The target is a glycosyltransferase family 2 protein from the Bacillus subtilis group, possibly a single domain of it.

Target sequence: MYKPCDKKTIVSFTMVKNEADIIEVFIRYNLKFLDHMFISINRPNDETRTILQNLLNEGLPITLWEDDDPSFEQNKKTTEAYHKISKEFNFDAIIFWTPMSLYMEI

Starting nanobody, numbered sequentially along the chain: QVQLQESGGGLVQAGGSLRLSCAASGSVSSDKTLTWYRQAPGKQREWVATMLRSGQINYASSVEGRFTLSRDNAKNTVYLQMNSLKPEDTAVYYCNLYQNGDTYWGQGTQVTVSS

In silico complex, binder last:
Amino acid sequence: MYKPCDKKTIVSFTMVKNEADIIEVFIRYNLKFLDHMFISINRPNDETRTILQNLLNEGLPITLWEDDDPSFEQNKKTTEAYHKISKEFNFDAIIFWTPMSLYMEI
Amino acid sequence: QVQLQESGGGLVQAGGSLRLSCAASGSVSSDKTLTWYRQAPGKQREWVATMLRSGQINYASSVEGRFTLSRDNAKNTVYLQMNSLKPEDTAVYYCNLYQNGDTYWGQGTQVTVSS
Repeated sequence: MYKPCDKKTIVSFTMVKNEADIIEVFIRYNLKFLDHMFISINRPNDETRTILQNLLNEGLPITLWEDDDPSFEQNKKTTEAYHKISKEFNFDAIIFWTPMSLYMEI
Repeated sequence: QVQLQESGGGLVQAGGSLRLSCAASGSVSSDKTLTWYRQAPGKQREWVATMLRSGQINYASSVEGRFTLSRDNAKNTVYLQMNSLKPEDTAVYYCNLYQNGDTYWGQGTQVTVSS
């Protein structure tokens, strides 16, 4: 027997930089379908970090960490995030989301 | 509306045990996530453990193997069994509940571990 309710744990990983205009809506919308969201914050120069910290302090089921590496190594960073998350967190599925910031700005 | 009440905190010697309770009342959903946090004086609030709405449980590495989450669904109560306590575990422990886009916090319960 898996659980009292036969629910799956679905989480996501997202890398963000300057997404202040959409990040709150993105998180609140996706949490309707996800159990937890992991967000890597890569050296933003807008309000992205502040918004994410406020959501964390509100108690939304998210985890934040800082990525101070300026290099663009998306595949490497995603692989490292997967291993970190899998080692410390139990889940049935993980989704790798990219915010739609360019399209929302248009 | 949901109200959360923590209990079970106190003073204990290092190596001892405590069991914290977080009792939820009001419009509690079956699809809720319950999280324990703690905050020591002068430090940022630290994640301790989460029971996801799926029922899966996750622990911070600093407490894994020593702390255990469990629940009593009939009482809408989640327990944090804390064993092998260390002075570093001294903090106010808060429970948090997330459901349907809303978050709720308890008032906290003090845990003090003496050496």

Every structure and outcome here comes from computer prediction, and none has been measured.

## Mutant 1: positions 53 and 58

If the binder changes Arg53 to Leu and Asn58 to Leu, its complex with the target is predicted to form far less readily. In CDR2, Arg53 makes a salt bridge with target Asp35 and a hydrogen bond to the backbone of target Leu34. Asn58 rests against target Phe89 and bonds to the backbone of target Asn90. Leucine's side chain cannot make these polar interactions, and the model finds no reliable placement for the mutant. The starting sequence remains the working design.

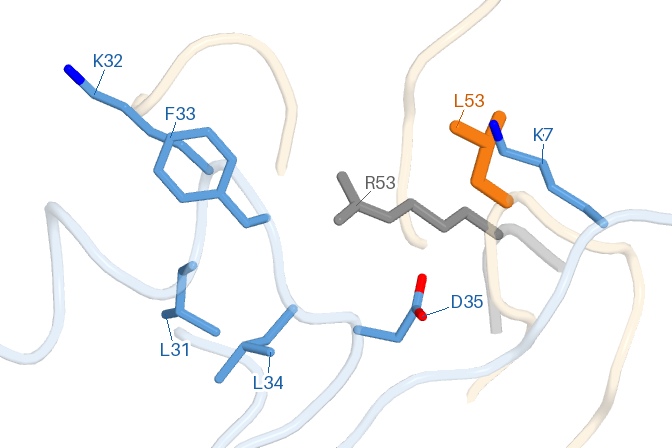
Arg53 to Leu near target Lys7, Leu34 and Asp35, with the old side chain gray, the new one orange and target residues blue. The close-ups each come from a single predicted structure, whose polar contacts are dashed; the text counts only contacts that most of the models share.

## Mutant 2: positions 30, 53 and 54

Given Ser30 to Asp, Arg53 to Met and Ser54 to Val, the mutant is expected to bind far more weakly than the working design. Ser30, in CDR1, only grazes target Lys7, whereas Ser54 lies against target Lys7 and Thr9 and hydrogen-bonds to the latter. Valine lacks that hydroxyl, and methionine lacks arginine's charge. With the docking uncertain, their effects cannot be separated.

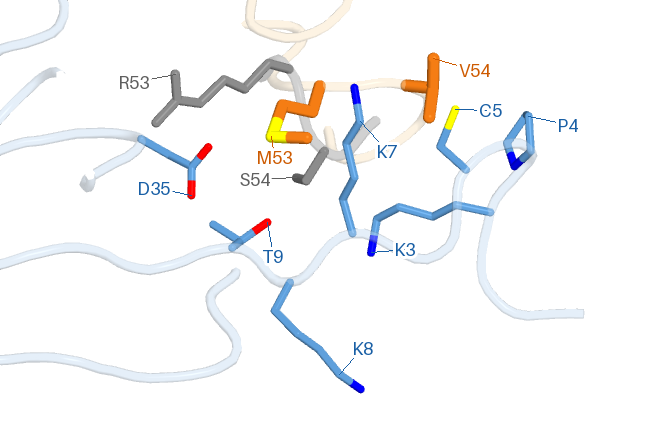
Ser54 to Val and Arg53 to Met, overlaid on the earlier pose near target Lys7, Thr9 and Asp35.

## Mutant 3: positions 53 and 56

Here the model tests Arg53 to Tyr and Gln56 to Ile, which appear to impair binding severely. Gln56 hydrogen-bonds to target Thr9 and leans on target Asn90. Isoleucine cannot keep that bond, nor tyrosine the salt bridge, but no dependable complex emerges to show whether either loss is responsible.

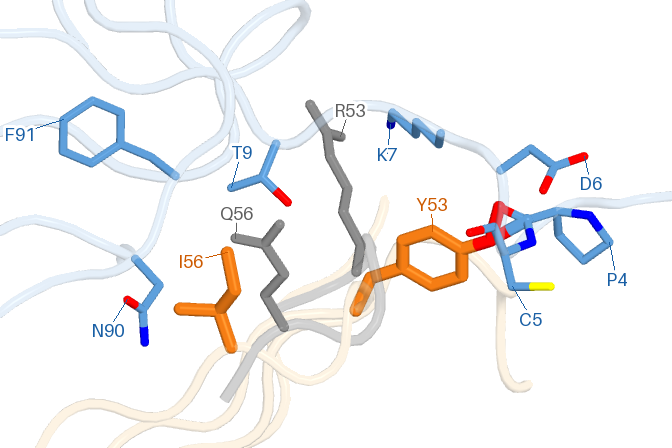
Arg53 to Tyr and Gln56 to Ile near target Lys7, Thr9 and Asn90.

## Mutant 4: positions 56 and 102

Think of Gln56 to Gly with Asp102 to Gly as roughly neutral for predicted binding. Glycine gives up the contacts with target Thr9 and Asn90, while position 102, in CDR3, makes no lasting contact either way. Framework Trp105 newly touches target Gly59. The glutamine thus seems dispensable here, but the working design stays unchanged.

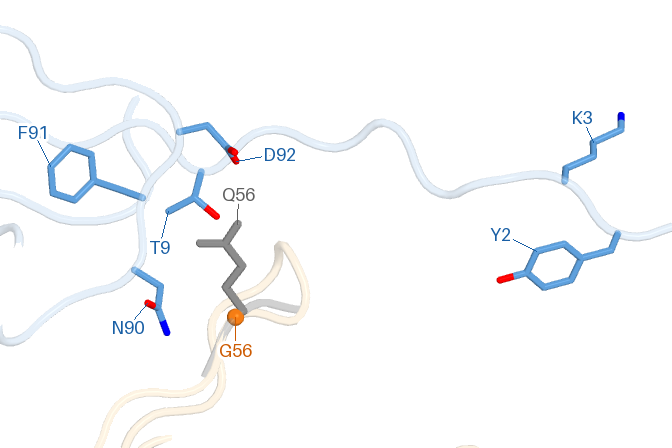
Gln56 to Gly near target Thr9, Asn90 and Phe91.

## Mutant 5: positions 54 and 96

With Ser54 to Thr and Asn96 to Met, the complex is predicted to form less readily, and its arrangement is uncertain. Threonine keeps a hydroxyl, but its extra methyl may crowd target Lys7 and Thr9. Alternatively, methionine may fit poorly in CDR3, where Asn96 just brushes target Glu58 and Gly59.

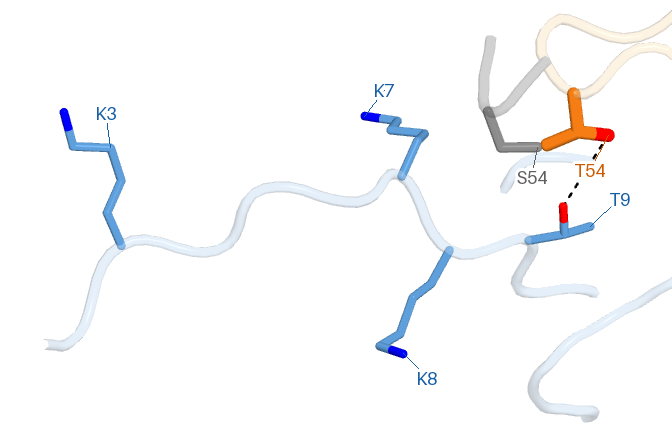
Ser54 to Thr near target Lys7, Lys8 and Thr9.

## Mutant 6: positions 53 and 100

Given Arg53 to Pro and Asn100 to Asp, the mutant is expected to surpass the working design in binding. Pro53 sits against target Lys7, giving up arginine's bonds to target Leu34 and Asp35. Position 100, in CDR3, has no persistent contact before or after. Binder Trp105 gains contact with target Gly59, and Ser54 loses its packing against target Thr9 while keeping the hydrogen bond.

These contacts do not readily explain the gain, though proline may stiffen CDR2 in a useful shape. The salt bridge is evidently not essential. Both substitutions enter the working design.

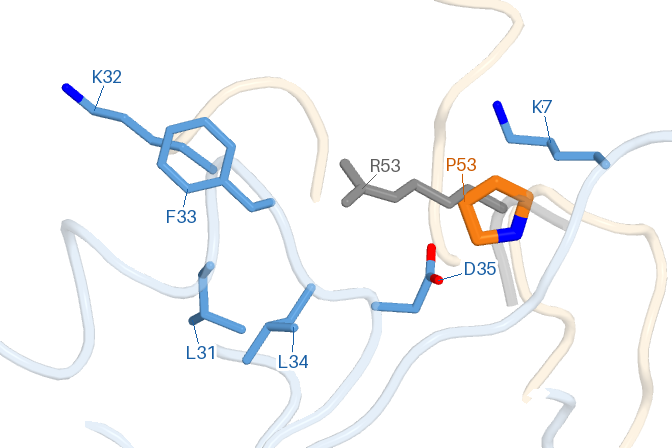
Arg53 to Pro near target Lys7, Leu34 and Asp35.

## Mutant 7: positions 53 and 55

The modeled substitutions are Pro53 to Gly and Gly55 to Ser, and they appear to weaken binding greatly. Glycine removes the ring that meets target Lys7. Gly55 has no stable contact, but may allow a turn that serine makes less easily. A disturbed loop is plausible, although the predicted structure is too uncertain to confirm it.

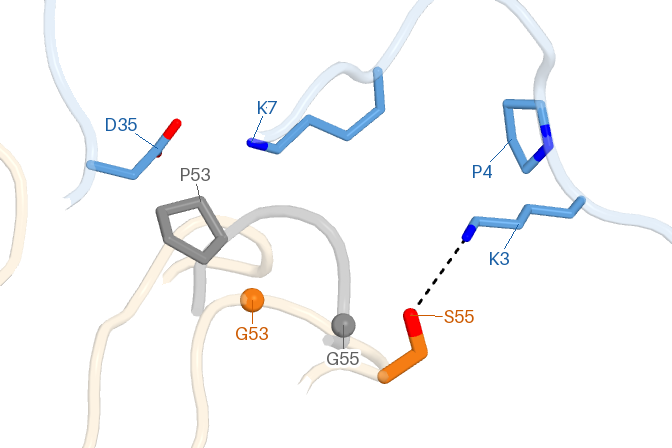
Gly55 to Ser and Pro53 to Gly near target Lys7 and Asp35.

## Mutant 8: positions 53 and 98

Think of Pro53 to Gln with Tyr98 to Gln as a major downgrade to predicted binding. Tyr98, in CDR3, covers a hydrophobic patch of target Leu31, Leu60 and Pro61, for which polar glutamine is probably a poor match. Proline's contact with target Lys7 is also at stake, and the mutant cannot be placed reliably.

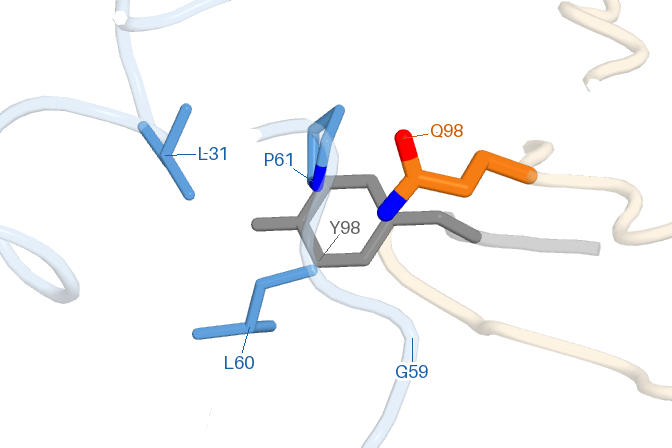
Tyr98 to Gln near target Leu31, Leu60 and Pro61.

## Mutant 9: positions 52 and 53

If the binder changes Leu52 to Ala and Pro53 to Arg, the complex is predicted to form less readily. Arginine recovers its bonds to target Leu34 and Asp35 in place of proline's contact with Lys7. Meanwhile, Leu52 reaches target Thr9 and Phe89, but alanine only skims Thr9. The restored salt bridge apparently cannot make up for losing the leucine, the proline or both.

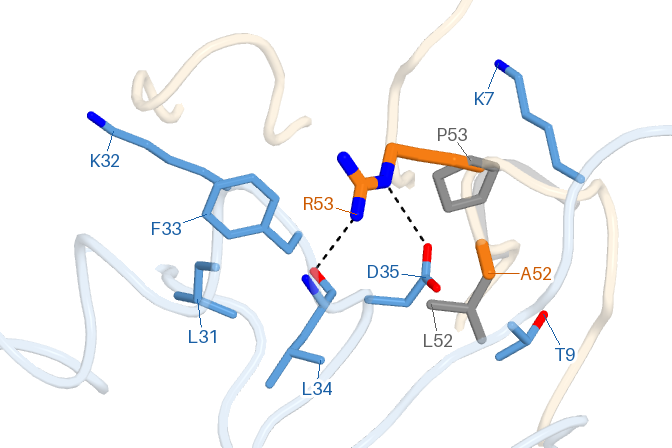
Pro53 to Arg and Leu52 to Ala near target Lys7, Thr9, Leu34 and Asp35.

## Mutant 10: positions 54, 56 and 98

Given Ser54 to Trp, Gln56 to Thr and Tyr98 to Met, predicted binding falls far short of the working design's. Tryptophan may be too large for serine's place beside target Lys7 and Thr9. Threonine shortens the side chain meeting target Asn90, and methionine removes the flat ring from the hydrophobic patch. No trustworthy structure is available to apportion the loss.

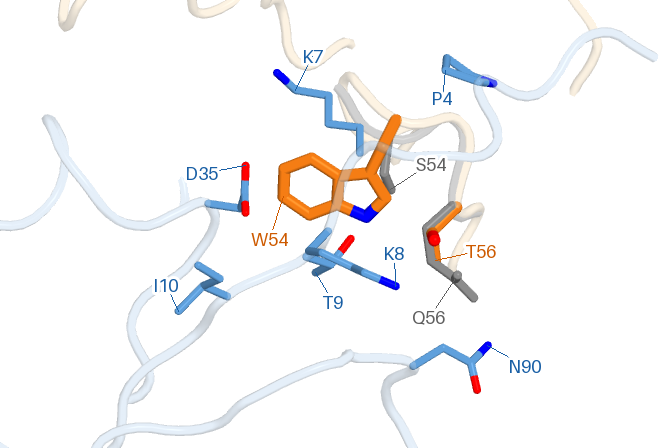
Ser54 to Trp and Gln56 to Thr, overlaid on the earlier pose near target Lys7, Thr9 and Asn90.

## Mutant 11: positions 58, 96 and 98

This model combines Asn58 to Pro, Asn96 to Arg and Tyr98 to Arg, which appear to impair binding sharply. Proline cannot reproduce asparagine's bond to the backbone of target Asn90. Arg96 adds bulk near target Glu58, and Arg98 puts a charge where tyrosine covered hydrophobic residues. Any of these could explain why no convincing complex appears.

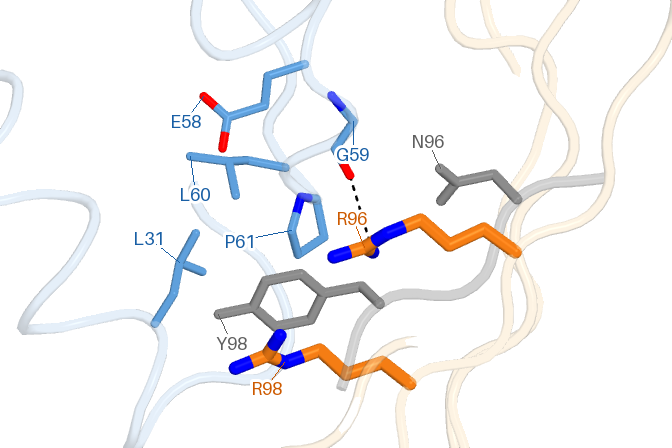
Tyr98 to Arg and Asn96 to Arg near target Leu31, Glu58, Leu60 and Pro61.

## Mutant 12: positions 52 and 56

Think of Leu52 to Met with Gln56 to Thr as an upgrade to predicted binding. The longer methionine keeps target Phe89 and trades Thr9 for His36. Threonine keeps target Asn90 and adds a hydrogen bond to Thr9, which glutamine no longer makes in the working design. Either may help, and both are carried forward. Threonine's presence here also suggests that mutant 10 suffered from its other substitutions.

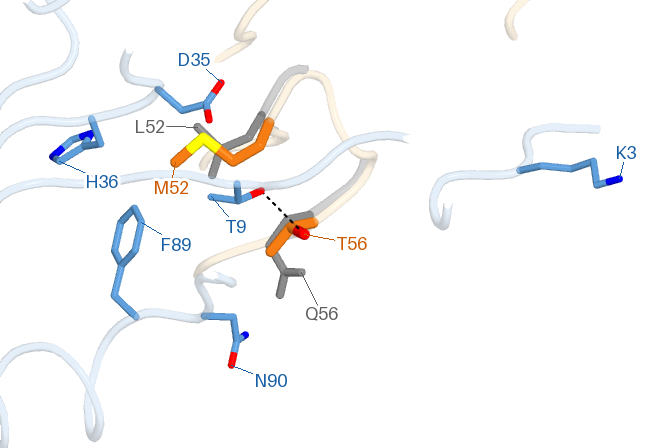
Leu52 to Met and Gln56 to Thr near target Thr9, His36, Phe89 and Asn90.

## Mutant 13: positions 54 and 96

With Ser54 to Gly and Asn96 to Arg, the complex is expected to form much less readily, and the binder's position is unresolved. Glycine removes the hydroxyl available to target Thr9, while arginine introduces a long, charged side chain where asparagine lightly meets target Gly59. Crowding cannot explain a loss from glycine, so the missing bond or the arginine is the likelier cause.

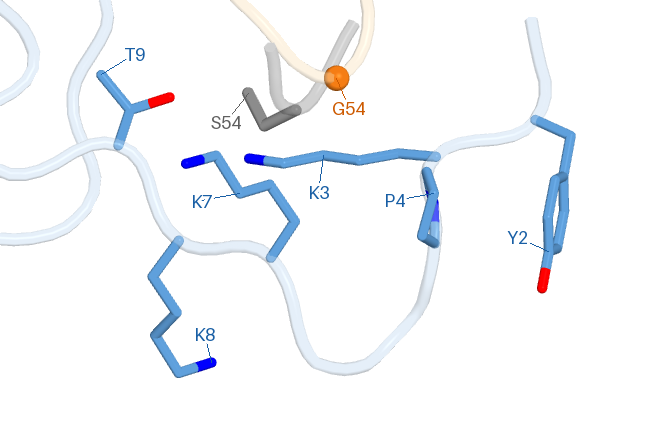
Ser54 to Gly near target Lys7, Lys8 and Thr9.

## Mutant 14: positions 54, 59 and 103

Given Ser54 to Val, Tyr59 to Met and Thr103 to Arg, the mutant is expected to bind far less well than the working design. Valine again removes the hydroxyl at 54, while Tyr59 has no regular target contact. Thr103, in CDR3, nestles against target Glu58, Gly59 and Leu60 and bonds to the Glu58 backbone. Arginine complements glutamate's charge but may not fit this close approach, though the docking is too doubtful to tell.

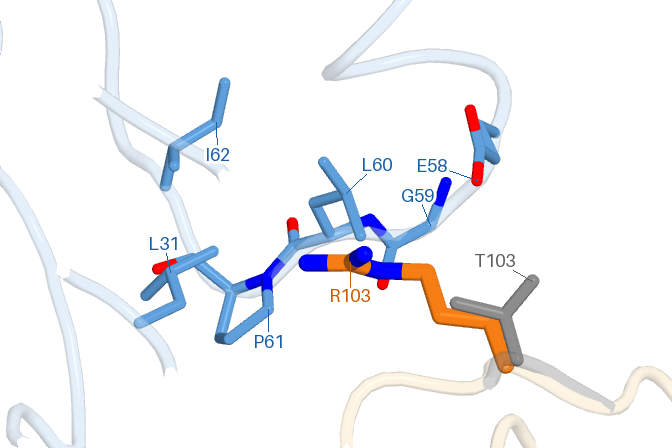
Thr103 to Arg, overlaid on the earlier pose near target Glu58, Gly59 and Leu60.

## Mutant 15: positions 34, 52 and 59

The model now takes binder Leu34 to Met, Met52 to Tyr and Tyr59 to His, which appear to enhance binding greatly. Tyr52 gives up methionine's contact with target Phe89, but spreads across Thr9, Asp35 and His36 and hydrogen-bonds to His36. A broad ring with a polar tip suits this partly polar surface. Binder Thr56 also settles against target Thr9.

Positions 34 and 59 have no sustained target contact before or after, so tyrosine is the likeliest contributor, although it is not tested alone. All three substitutions join the working design.

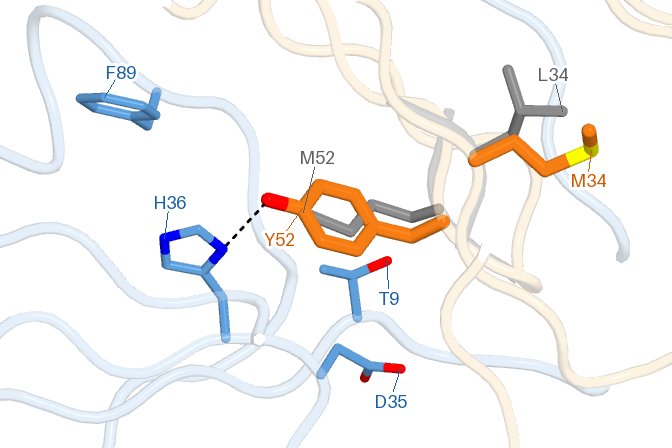
Binder Met52 to Tyr and Leu34 to Met, shown with target Thr9, Asp35, His36 and Phe89.

## Mutant 16: positions 30, 56 and 103

Think of Ser30 to Gln, Thr56 to Leu and Thr103 to Gly as about neutral for predicted binding. Leu56 loses the hydrogen bond to target Thr9 but extends to Phe91. Gln30 loses a backbone bond to target Lys7, and Gly103 keeps only faint contact with target Glu58 and Gly59.

Elsewhere, binder Trp105 replaces Arg45 in bonding to the backbone of target Asn57 but loses packing against Glu58. Binder Asp102 approaches that like-charged glutamate, and Ser54 leaves target Lys8. Gains may offset losses, and the working design is retained.

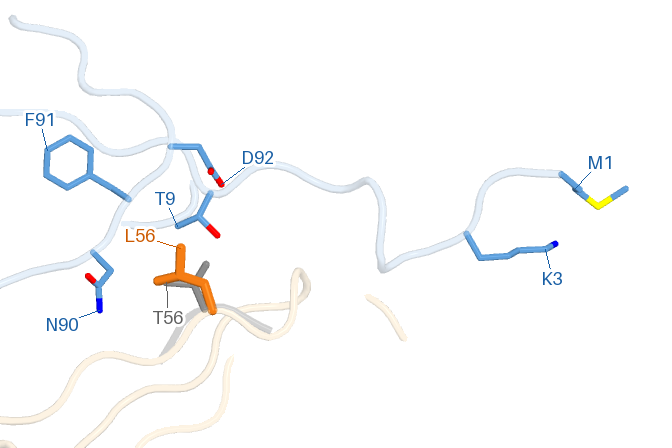
Thr56 to Leu near target Thr9, Asn90 and Phe91.

## Mutant 17: positions 56 and 57

If the binder changes Thr56 to His and Ile57 to Leu, the complex is predicted to form less readily. Histidine touches target Thr9 and Asn90 and reaches Phe91 and Asp92, but loses the hydrogen bond to Thr9. Leu57 preserves isoleucine's backbone bond to target Asn90. Since mutants 4 and 16 tolerate losing the Thr9 bond, the contacts leave this decline largely unexplained. Neither substitution is kept.

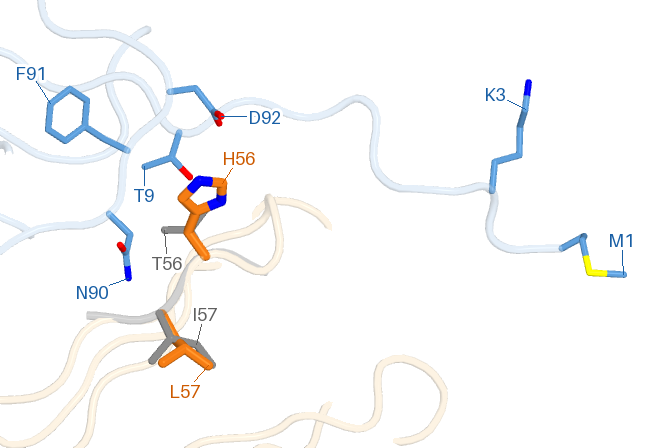
Thr56 to His and Ile57 to Leu near target Thr9, Asn90, Phe91 and Asp92.

## What the predictions favor

The best design overall is mutant 15, with a confidently modeled interface and far better predicted binding than the start. It carries Leu34 to Met, Leu52 to Tyr, Arg53 to Pro, Gln56 to Thr, Tyr59 to His and Asn100 to Asp.

Final sequence: QVQLQESGGGLVQAGGSLRLSCAASGSVSSDKTMTWYRQAPGKQREWVATMYPSGTINHASSVEGRFTLSRDNAKNTVYLQMNSLKPEDTAVYYCNLYQDGDTYWGQGTQVTVSS

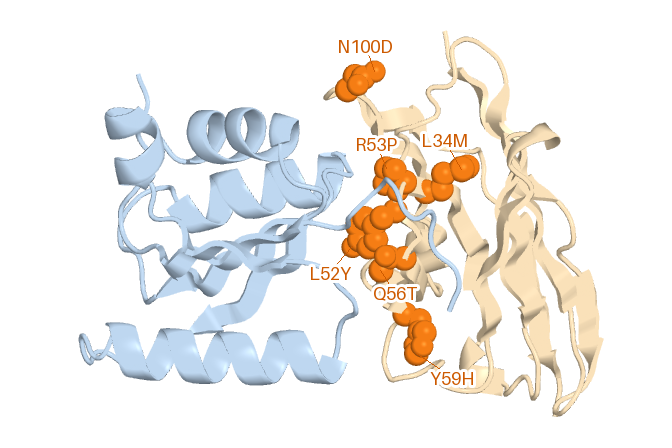
The final complex, with the target pale blue, the binder pale orange and side chains that differ from the start as orange spheres.

In CDR2, the predictions favor tyrosine at 52 against target Thr9, Asp35 and His36, proline at 53, and a small hydroxyl-bearing serine at 54 bonding to target Thr9. Position 56 is more tolerant, though threonine usefully bonds to Thr9 too. Binder Asn58 and the Ile57 backbone hold target Asn90, framework Trp47 meets target Phe89, and in CDR1, Ser30 and acidic Asp31 engage target Lys7.

In CDR3, they favor aromatic Tyr98 over target Leu60 and Pro61. Compact Thr103 and framework Trp105 bond to the backbone of target Glu58, and Arg45 bonds to that of Asn57.

The changes to avoid are replacing Ser54, Asn58 or Tyr98, enlarging Asn96, and shrinking position 52. Every mutant that does so has weaker predicted binding, though each also carries other substitutions. Overall, the predictions favor close fit and well-placed hydrogen bonds over simply adding charge or hydrophobic bulk.